# Reading a nanobody interface, swap by swap

The surface covered by this nanobody is a patch of strands, edged by loop residues, on a DUF4440 domain-containing protein from Lactobacillus.

Target sequence: MNNITQTAEDLIRETFAKENDGMINQDLDLLKEVIAPDAILTHITGAEQSRDEWLRQIKIGRMRYKKSILQKVAITILDENHAHAIVQNLVTARIYGFTNDWLLQSDNQLEKRNGNWVITGSKASLA

Starting nanobody: DVQLQASGGGSVQAGGSLRLSCVASQNLTDLNQIGWYRQVPGSQRERVALIAMDIILYAGSVEGRFTISRDNAKNSIYLQMNNLKPEDSAVYYCRAVIGGLYWGQGTQVTVSS

Here is the predicted structure of the unmutated complex.
Amino acid sequence: MNNITQTAEDLIRETFAKENDGMINQDLDLLKEVIAPDAILTHITGAEQSRDEWLRQIKIGRMRYKKSILQKVAITILDENHAHAIVQNLVTARIYGFTNDWLLQSDNQLEKRNGNWVITGSKASLA
Amino acid sequence: DVQLQASGGGSVQAGGSLRLSCVASQNLTDLNQIGWYRQVPGSQRERVALIAMDIILYAGSVEGRFTISRDNAKNSIYLQMNNLKPEDSAVYYCRAVIGGLYWGQGTQVTVSS
């Protein structure tokens, strides 16, 4: 009944749901599916990290996301192939031995590539 | 389940000062993300100040005038508001992130010309 035609917004929401699943389950292949290989991820400190460096930190256990629950998704469609999204997640993560709870906001750039919406840039901040 | 009790609001003339307090029902640590937010009727709550670990952030409109602090021994978070302006009038809420999102009830701040 619902979803007889998916919108760009629905597909973008699915991208962020997959990102959360990948982070929680340490599913690097899923994360590569939704984050572009050339994406730069900016940490709350301002430090920039390539997608592959971020994935390596997850793989070796230095970044362990125990919980990431979507709180807010606000999407702006810029054109047929470009979008921006403000996403807030309630995150529990162990990062370099410290476990903490955060309400994180990410300002995300997305592109439609081969029919799929992928994250091409992400800047994190505390919300 | 965490409960937050905010207090210290009131009426003050422009240029005056107020100190808001928020007491948590559980122990707070320096790791906890805690902040003050405000809302005027018809708008979304906006972040005023927050503190987490050694990170302190202020909204641009209050930077230099407001100071957030915490006293973990008293499970308390404070917002010292100096040089208050009429545009600072709002309901102020404290919020803590401790496994979940927990909001205090608001305390009204009214700044008259």

Every structure here is modelled, and every effect on binding is computed rather than measured. Numbering is sequential along each chain, without an antibody scheme. Each mutant is built on and compared with the template, the best design so far, and its swaps carry forward only if it replaces that template.

## Mutant 1

Q: The swaps are L to E at position 57 (CDR2) and I to K at position 98 (CDR3). The old residues graze target L126 and D101, respectively. Is the pair predicted to be affinity-enhancing, affinity-reducing or affinity-neutral?

A: Affinity-enhancing, by prediction, so this becomes the template. E57 packs against target S125 and L126 and hydrogen-bonds to the L126 backbone. K98 only grazes target D101, but their opposite charges may attract. Either swap could be responsible.

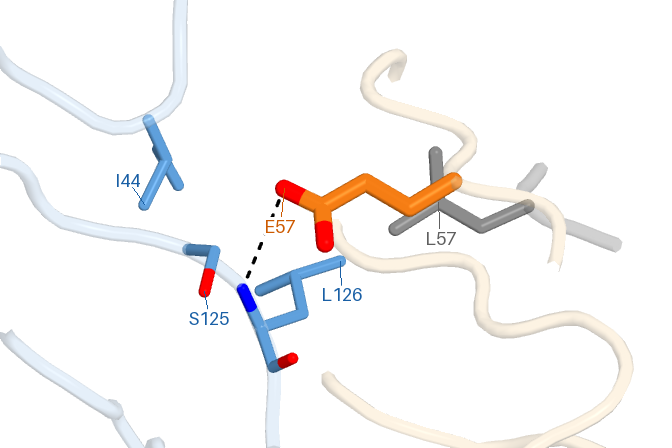
L to E at position 57 beside target I44, S125 and L126, with the old side chain gray, the new one orange and target residues blue. Each close-up shows one of several predicted models, with close polar atoms joined by dashes; the description keeps to bonds found in a majority of the models.

## Mutant 2

Q: Next come L to N at position 31 (CDR1) and A to Y at position 52 (CDR2). L31 has no lasting contact, while A52 rests on target W102 and L126. Upgrade or downgrade for predicted binding?

A: A predicted upgrade, and both swaps carry forward. Y52 keeps alanine's contacts, reaches target I44 and N100, and hydrogen-bonds to N100. N31 also bonds to target N100 and pairs backbones with D101. The ring plausibly fills space that alanine leaves empty, though the two swaps share the result.

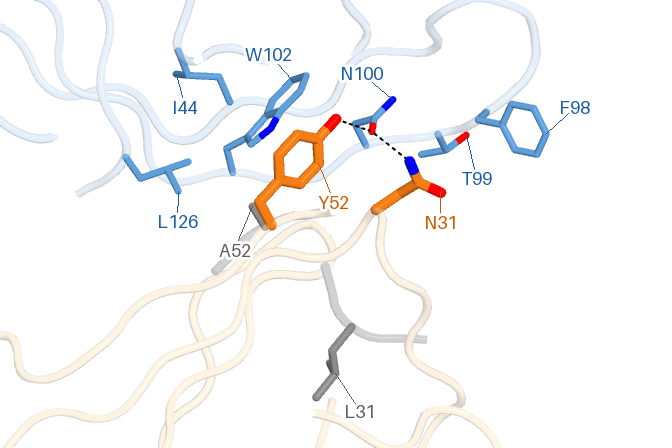
A to Y at position 52 and L to N at position 31, near target I44, N100, W102 and L126.

## Mutant 3

Q: Take Y to A at position 52 and E to Q at position 57. Y52 spans target I44, N100, W102 and L126; E57 lies against L126. How would you characterise the impact on the modelled bound state?

A: It is destabilised in the model. A52 loses target I44 and N100, whereas Q57 keeps L126 and hydrogen-bonds to its backbone. The missing ring is the likelier cause.

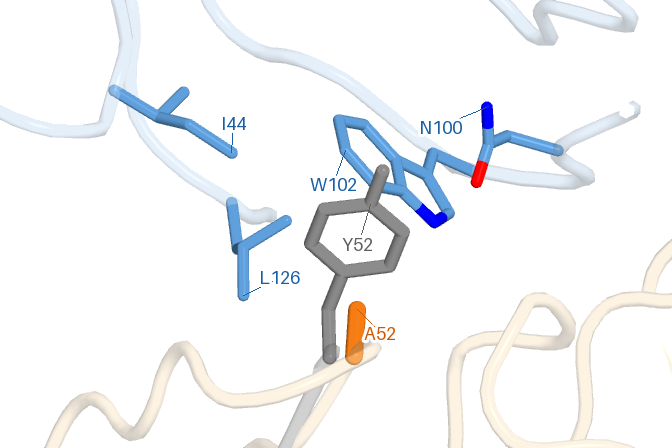
Y to A at position 52, with target I44, N100, W102 and L126.

## Mutant 4

Q: Consider L to I at position 50 (CDR2) and L to V at position 101 (CDR3). L50 contacts target L126 and A127, and the binder's L101 contacts target L90 and L103. Is affinity expected to go up or down?

A: Neither direction, the prediction suggests, so the template stays. I50 keeps only target L126, and V101 merely brushes L90. Binder I55 gains contact with target L126, perhaps offsetting the losses.

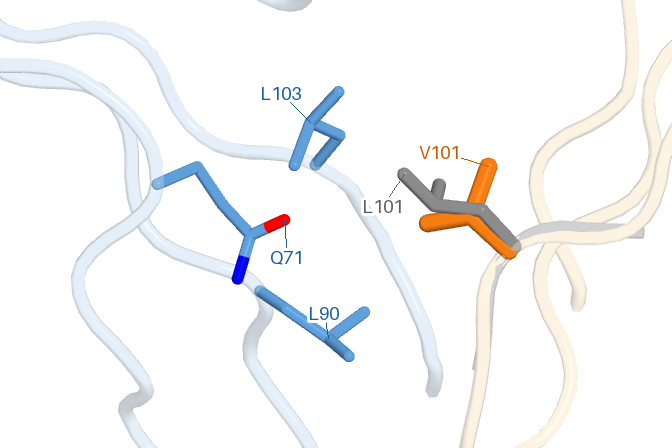
L to V at position 101, near target Q71, L90 and L103.

## Mutant 5

Q: Now come L to V at position 50 and M to Q at position 53, both in CDR2. L50 touches target L126 and A127; M53 has no stable partner. Is this neutral for predicted binding?

A: No, it is predicted to be beneficial, and becomes the template. V50 keeps target L126, binder I55 joins it there, and Q53 skims target N100. Binder N31 loses its hydrogen bond to N100. These shifts do not clearly explain the gain.

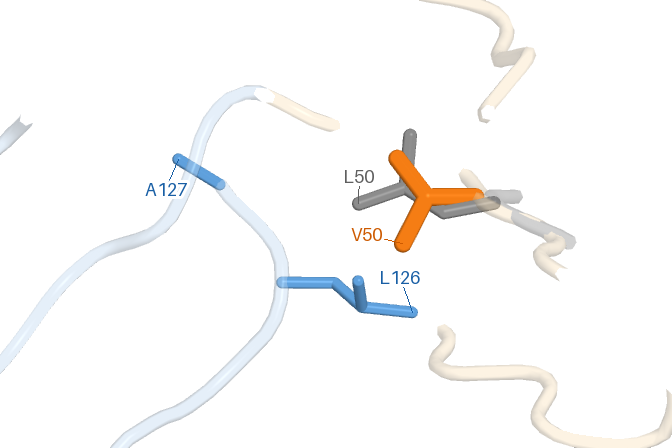
L to V at position 50, beside target L126 and A127.

## Mutant 6

Q: CDR3 takes R to D at position 95 and V to H at position 97. R95 lies on target L103 and hydrogen-bonds to the A127 backbone; V97 meets target D101 and W102. Does predicted binding match, exceed or fall short of the template's?

A: It is predicted to fall far short. D95 makes no lasting contact, and H97 loses target W102. Aspartate probably lacks both the reach and the hydrogen-bond donors to replace arginine, while polar histidine may suit the nonpolar contact poorly.

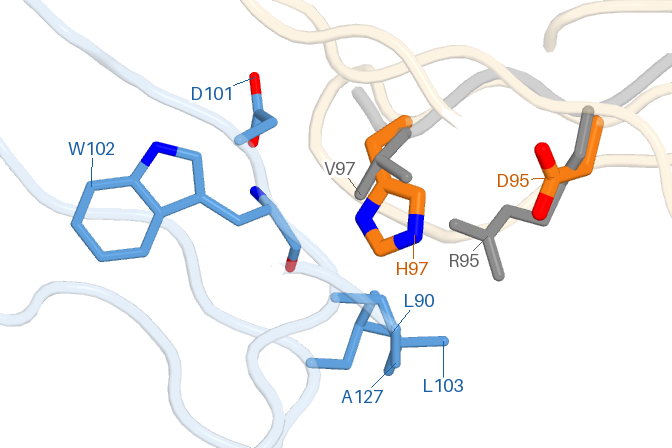
R to D at position 95 and V to H at position 97, near target L90, D101, W102, L103 and A127.

## Mutant 7

Q: Here are E to S at position 57 and G to L at position 100 (CDR3). E57 rests on target L126, and G100 grazes target L90. Which predicted category fits: enhancing, reducing or neutral?

A: Affinity-neutral in the model, and neither swap is kept. S57 loses steady contact, and L100 only brushes target K67 and L90. Unless the effects cancel, E57's packing seems dispensable.

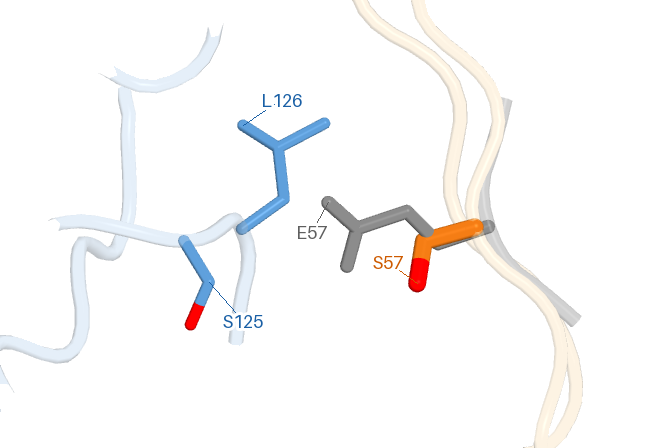
E to S at position 57, near target S125 and L126.

## Mutant 8

Q: Pair E to Q at position 57 with K to L at position 98. E57 contacts target L126, and K98 skims target D101. Is this an expected upgrade or downgrade for binding?

A: A predicted downgrade. Q57 keeps target L126 and bonds to its backbone, L98 still skims D101, and binder I55 slips off L126. Since serine seems tolerated at 57, losing lysine's charge near the target's aspartate is a reasonable suspect.

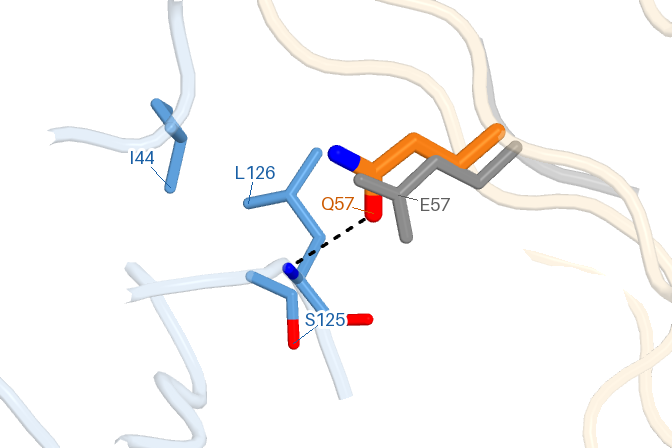
E to Q at position 57, with target I44, S125 and L126.

## Mutant 9

Q: Combine Y to A at position 52 with K to L at position 98. Y52 covers target I44, N100, W102 and L126, while K98 grazes D101. What happens to the computed bound state?

A: It is strongly destabilised in the prediction. A52 again gives up target I44 and N100, and binder N32 loses its hydrogen bond to target D101. Losing both ring and charge may compound the damage.

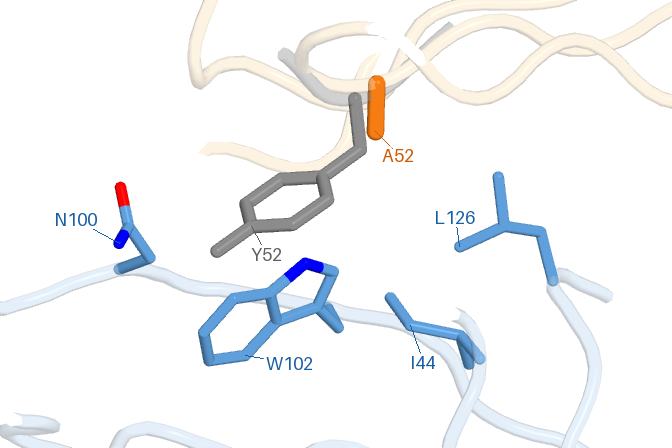
Y to A at position 52, among target I44, N100, W102 and L126.

## Mutant 10

Q: Try Q to V at position 33 (CDR1) and G to K at position 99 (CDR3). Q33 pairs backbones with target D101, packs against W102 and L126, and hydrogen-bonds to the L103 and A127 backbones. G99's backbone bonds to target K67 and D101. Does modelled affinity go up or down?

A: Sharply down, by prediction. V33 retains only target W102, and K99 just brushes L90 and D101. Valine's side chain cannot hydrogen-bond, and lysine may disturb a backbone shape that glycine permits.

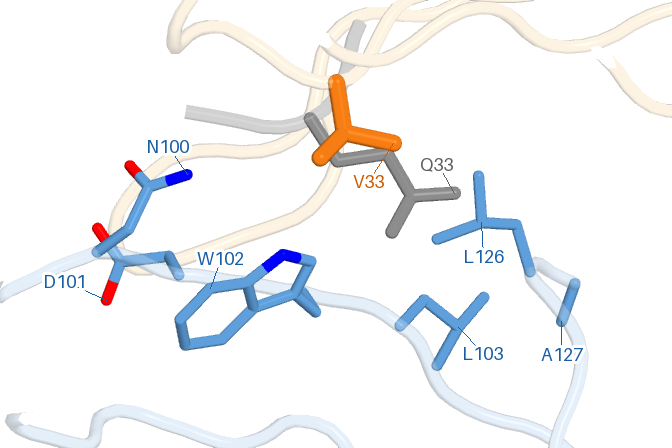
Q to V at position 33, near target D101, W102, L103, L126 and A127.

## Mutant 11

Q: Take Q to L at position 33 and L to D at position 101. Q33's side chain bonds to the target backbone at L103 and A127; binder L101 lies on target L90 and L103. Is the change expected to be neutral?

A: No, it is predicted to be highly detrimental. L33 packs against target W102, L103 and L126 but lacks those side-chain bonds, and binder R95 loses its bond to A127. The new aspartate keeps only target L90. Lost hydrogen bonds and a charge beside leucine could both contribute.

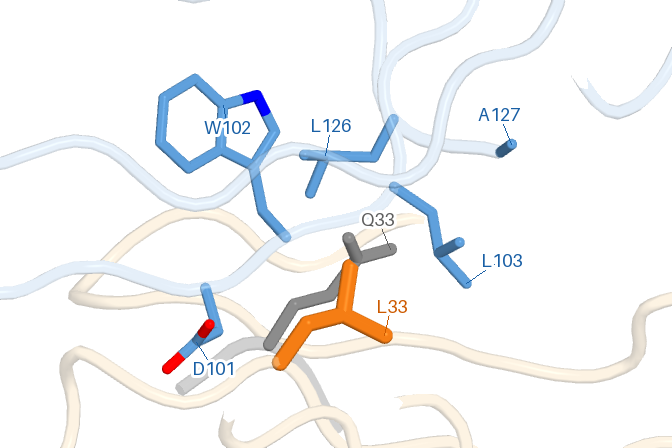
Q to L at position 33, with target D101, W102, L103, L126 and A127.

## Mutant 12

Q: The swaps are N to F at position 31 and G to N at position 99. N31 touches target N100 and pairs backbones with D101; G99's backbone bonds to target K67 and D101. Is the template's predicted binding retained, exceeded or missed?

A: Missed by a wide margin, the model says. F31 finds no stable contact, and N99 bonds only to target K67. Both positions lose their hold on target D101, suggesting that this stretch favors compact residues.

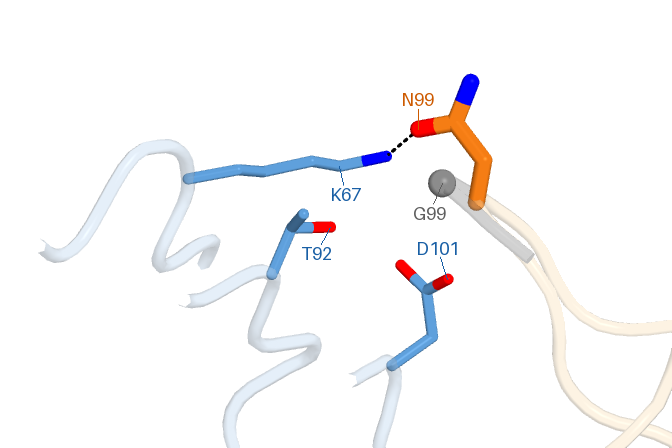
G to N at position 99, near target K67, T92 and D101.

## Mutant 13

Q: Consider N to Y at position 31 and Y to R at position 52. N31 meets target N100 and D101; Y52 meets target I44, N100, W102 and L126. Would you expect enhanced, reduced or unchanged affinity?

A: Greatly reduced, by prediction. The model cannot place this mutant reliably, so its contacts are unknown. Bulk at 31 and charge on a largely nonpolar patch at 52 are both plausible causes.

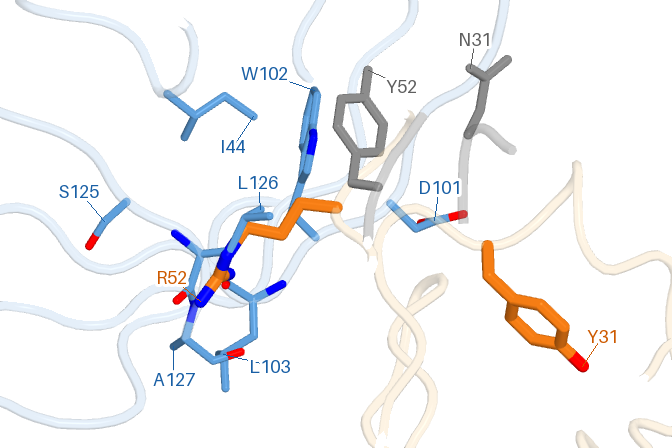
N to Y at position 31 and Y to R at position 52, overlaid on the template's pose near target I44, D101, W102 and L126.

## Mutant 14

Q: CDR2 takes Y to E at position 52 and I to T at position 55. Both old residues contact target I44 and L126, with Y52 also on N100 and W102, and I55 on T45. Predicted upgrade or downgrade?

A: A large predicted downgrade, with no trustworthy binding arrangement to inspect. Both swaps put more polar groups against greasy target residues, which may make burying them costly.

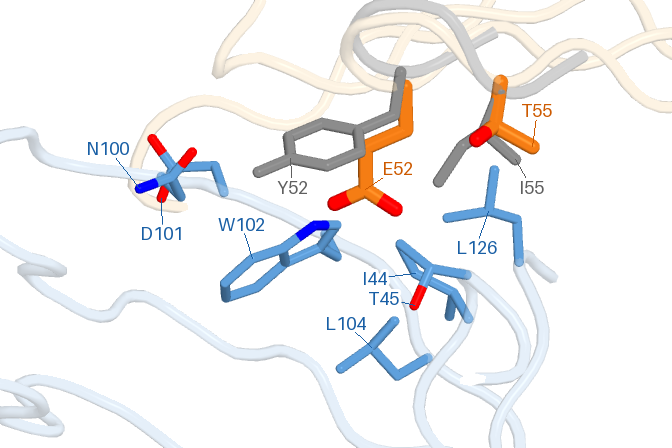
Y to E at position 52 and I to T at position 55, overlaid on the template's pose near target I44, T45, W102 and L126.

## Mutant 15

Q: Next are Y to H at position 52 and K to G at position 98. Y52 bridges target I44, N100, W102 and L126, and K98 brushes D101. How does the modelled bound state respond?

A: It is predicted to be heavily destabilised. H52 hydrogen-bonds to target N100 and W102 and still packs against W102 and L126, but misses I44. G98 still brushes target D101, now without a charge. The smaller ring, the missing charge or a looser CDR3 could each matter.

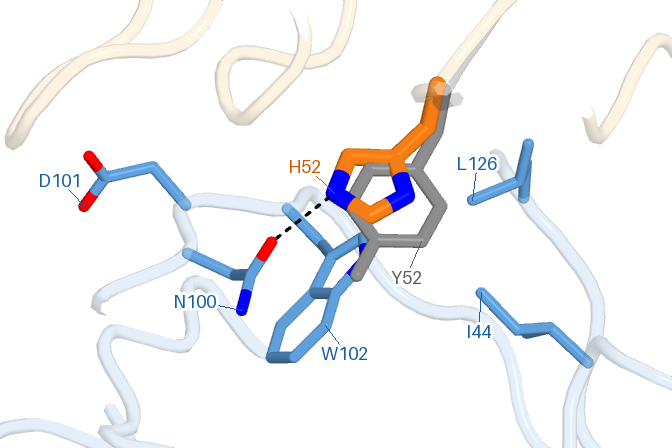
Y to H at position 52, beside target I44, N100, W102 and L126.

## Mutant 16

Q: Try V to L at position 50 and Y to L at position 52. V50 rests on target L126; Y52 covers target I44, N100, W102 and L126 and bonds to N100. Which way does computed affinity move?

A: Down, in the prediction. L50 regains target A127, but L52 loses I44 and the N100 hydrogen bond, and binder I55 leaves target T45 and L126. Leucine seems only a partial substitute for tyrosine, though the swap at 50 may contribute.

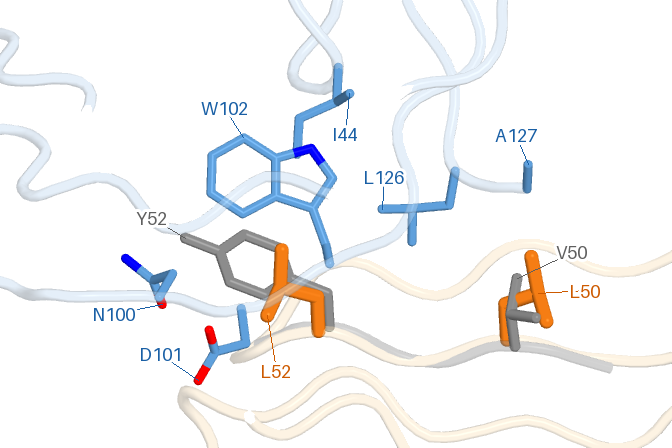
V to L at position 50 and Y to L at position 52, near target I44, N100, W102, L126 and A127.

## Mutant 17

Q: Take N to H at position 32 (CDR1) and V to M at position 97. N32 hydrogen-bonds to target D101, and V97 lies against target D101 and W102. Is this neutral as far as predicted binding goes?

A: No, it is predicted to be detrimental. H32 touches target D101 without the hydrogen bond. M97 adds target L90 and L103, while binder L101 loses L103. Methionine may simply displace its neighbor, so wider contact need not mean a better fit.

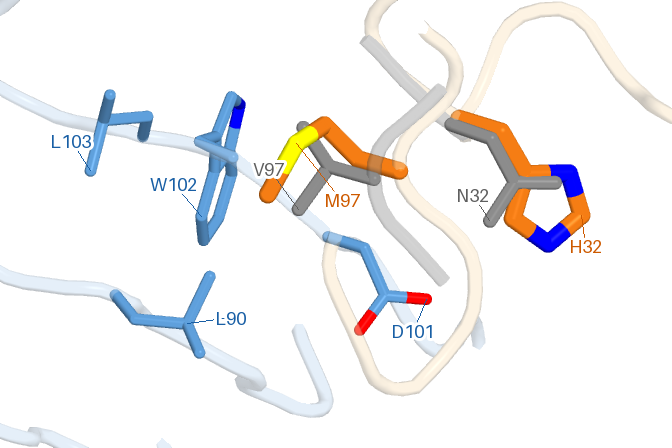
N to H at position 32 and V to M at position 97, with target L90, D101, W102 and L103.

## What this target wants from a binder

The best design is mutant 5, carrying N31, V50, Y52, Q53, E57 and K98. Its interface is confidently modelled, and its predicted binding is far better than the starting nanobody's.

Final sequence: DVQLQASGGGSVQAGGSLRLSCVASQNLTDNNQIGWYRQVPGSQRERVAVIYQDIIEYAGSVEGRFTISRDNAKNSIYLQMNNLKPEDSAVYYCRAVKGGLYWGQGTQVTVSS

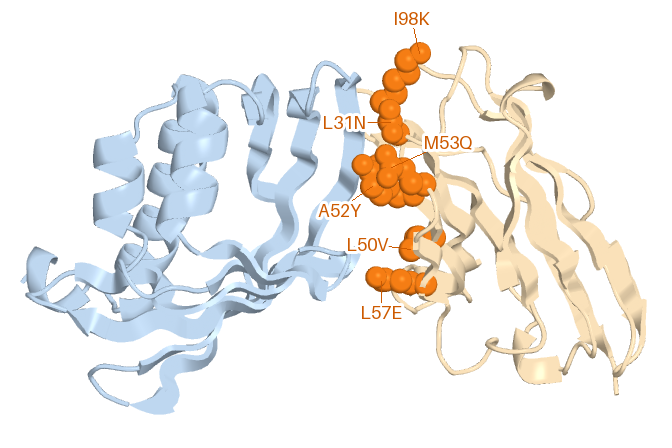
The final complex, with the target pale blue, the binder pale orange and side chains that differ from the start as orange spheres.

Because the swaps come in pairs, each preference is an inference. The predictions favor a binder that hydrogen-bonds to the target's exposed backbone. Binder Q33 and R95 reach target A127, and Q33 also reaches L103. Framework Y37 and R47, never swapped, bond to target A127 and L126. Around target D101, the models favor compact polar N31 and N32, glycine at 99, and probably a positive charge at 98.

They also favor close nonpolar packing. Tyrosine at 52 covers target I44, W102 and L126 while bonding to N100, supported by binder V50 and I55 on L126. Binder V97 covers target W102, and binder L101 covers target L90 and L103. Positions 57 and 100 appear more forgiving.

The predictions argue against smaller or charged residues at 52, aromatic bulk at 31, nonpolar replacements for Q33, side chains at 99, and acids at 95 or 101.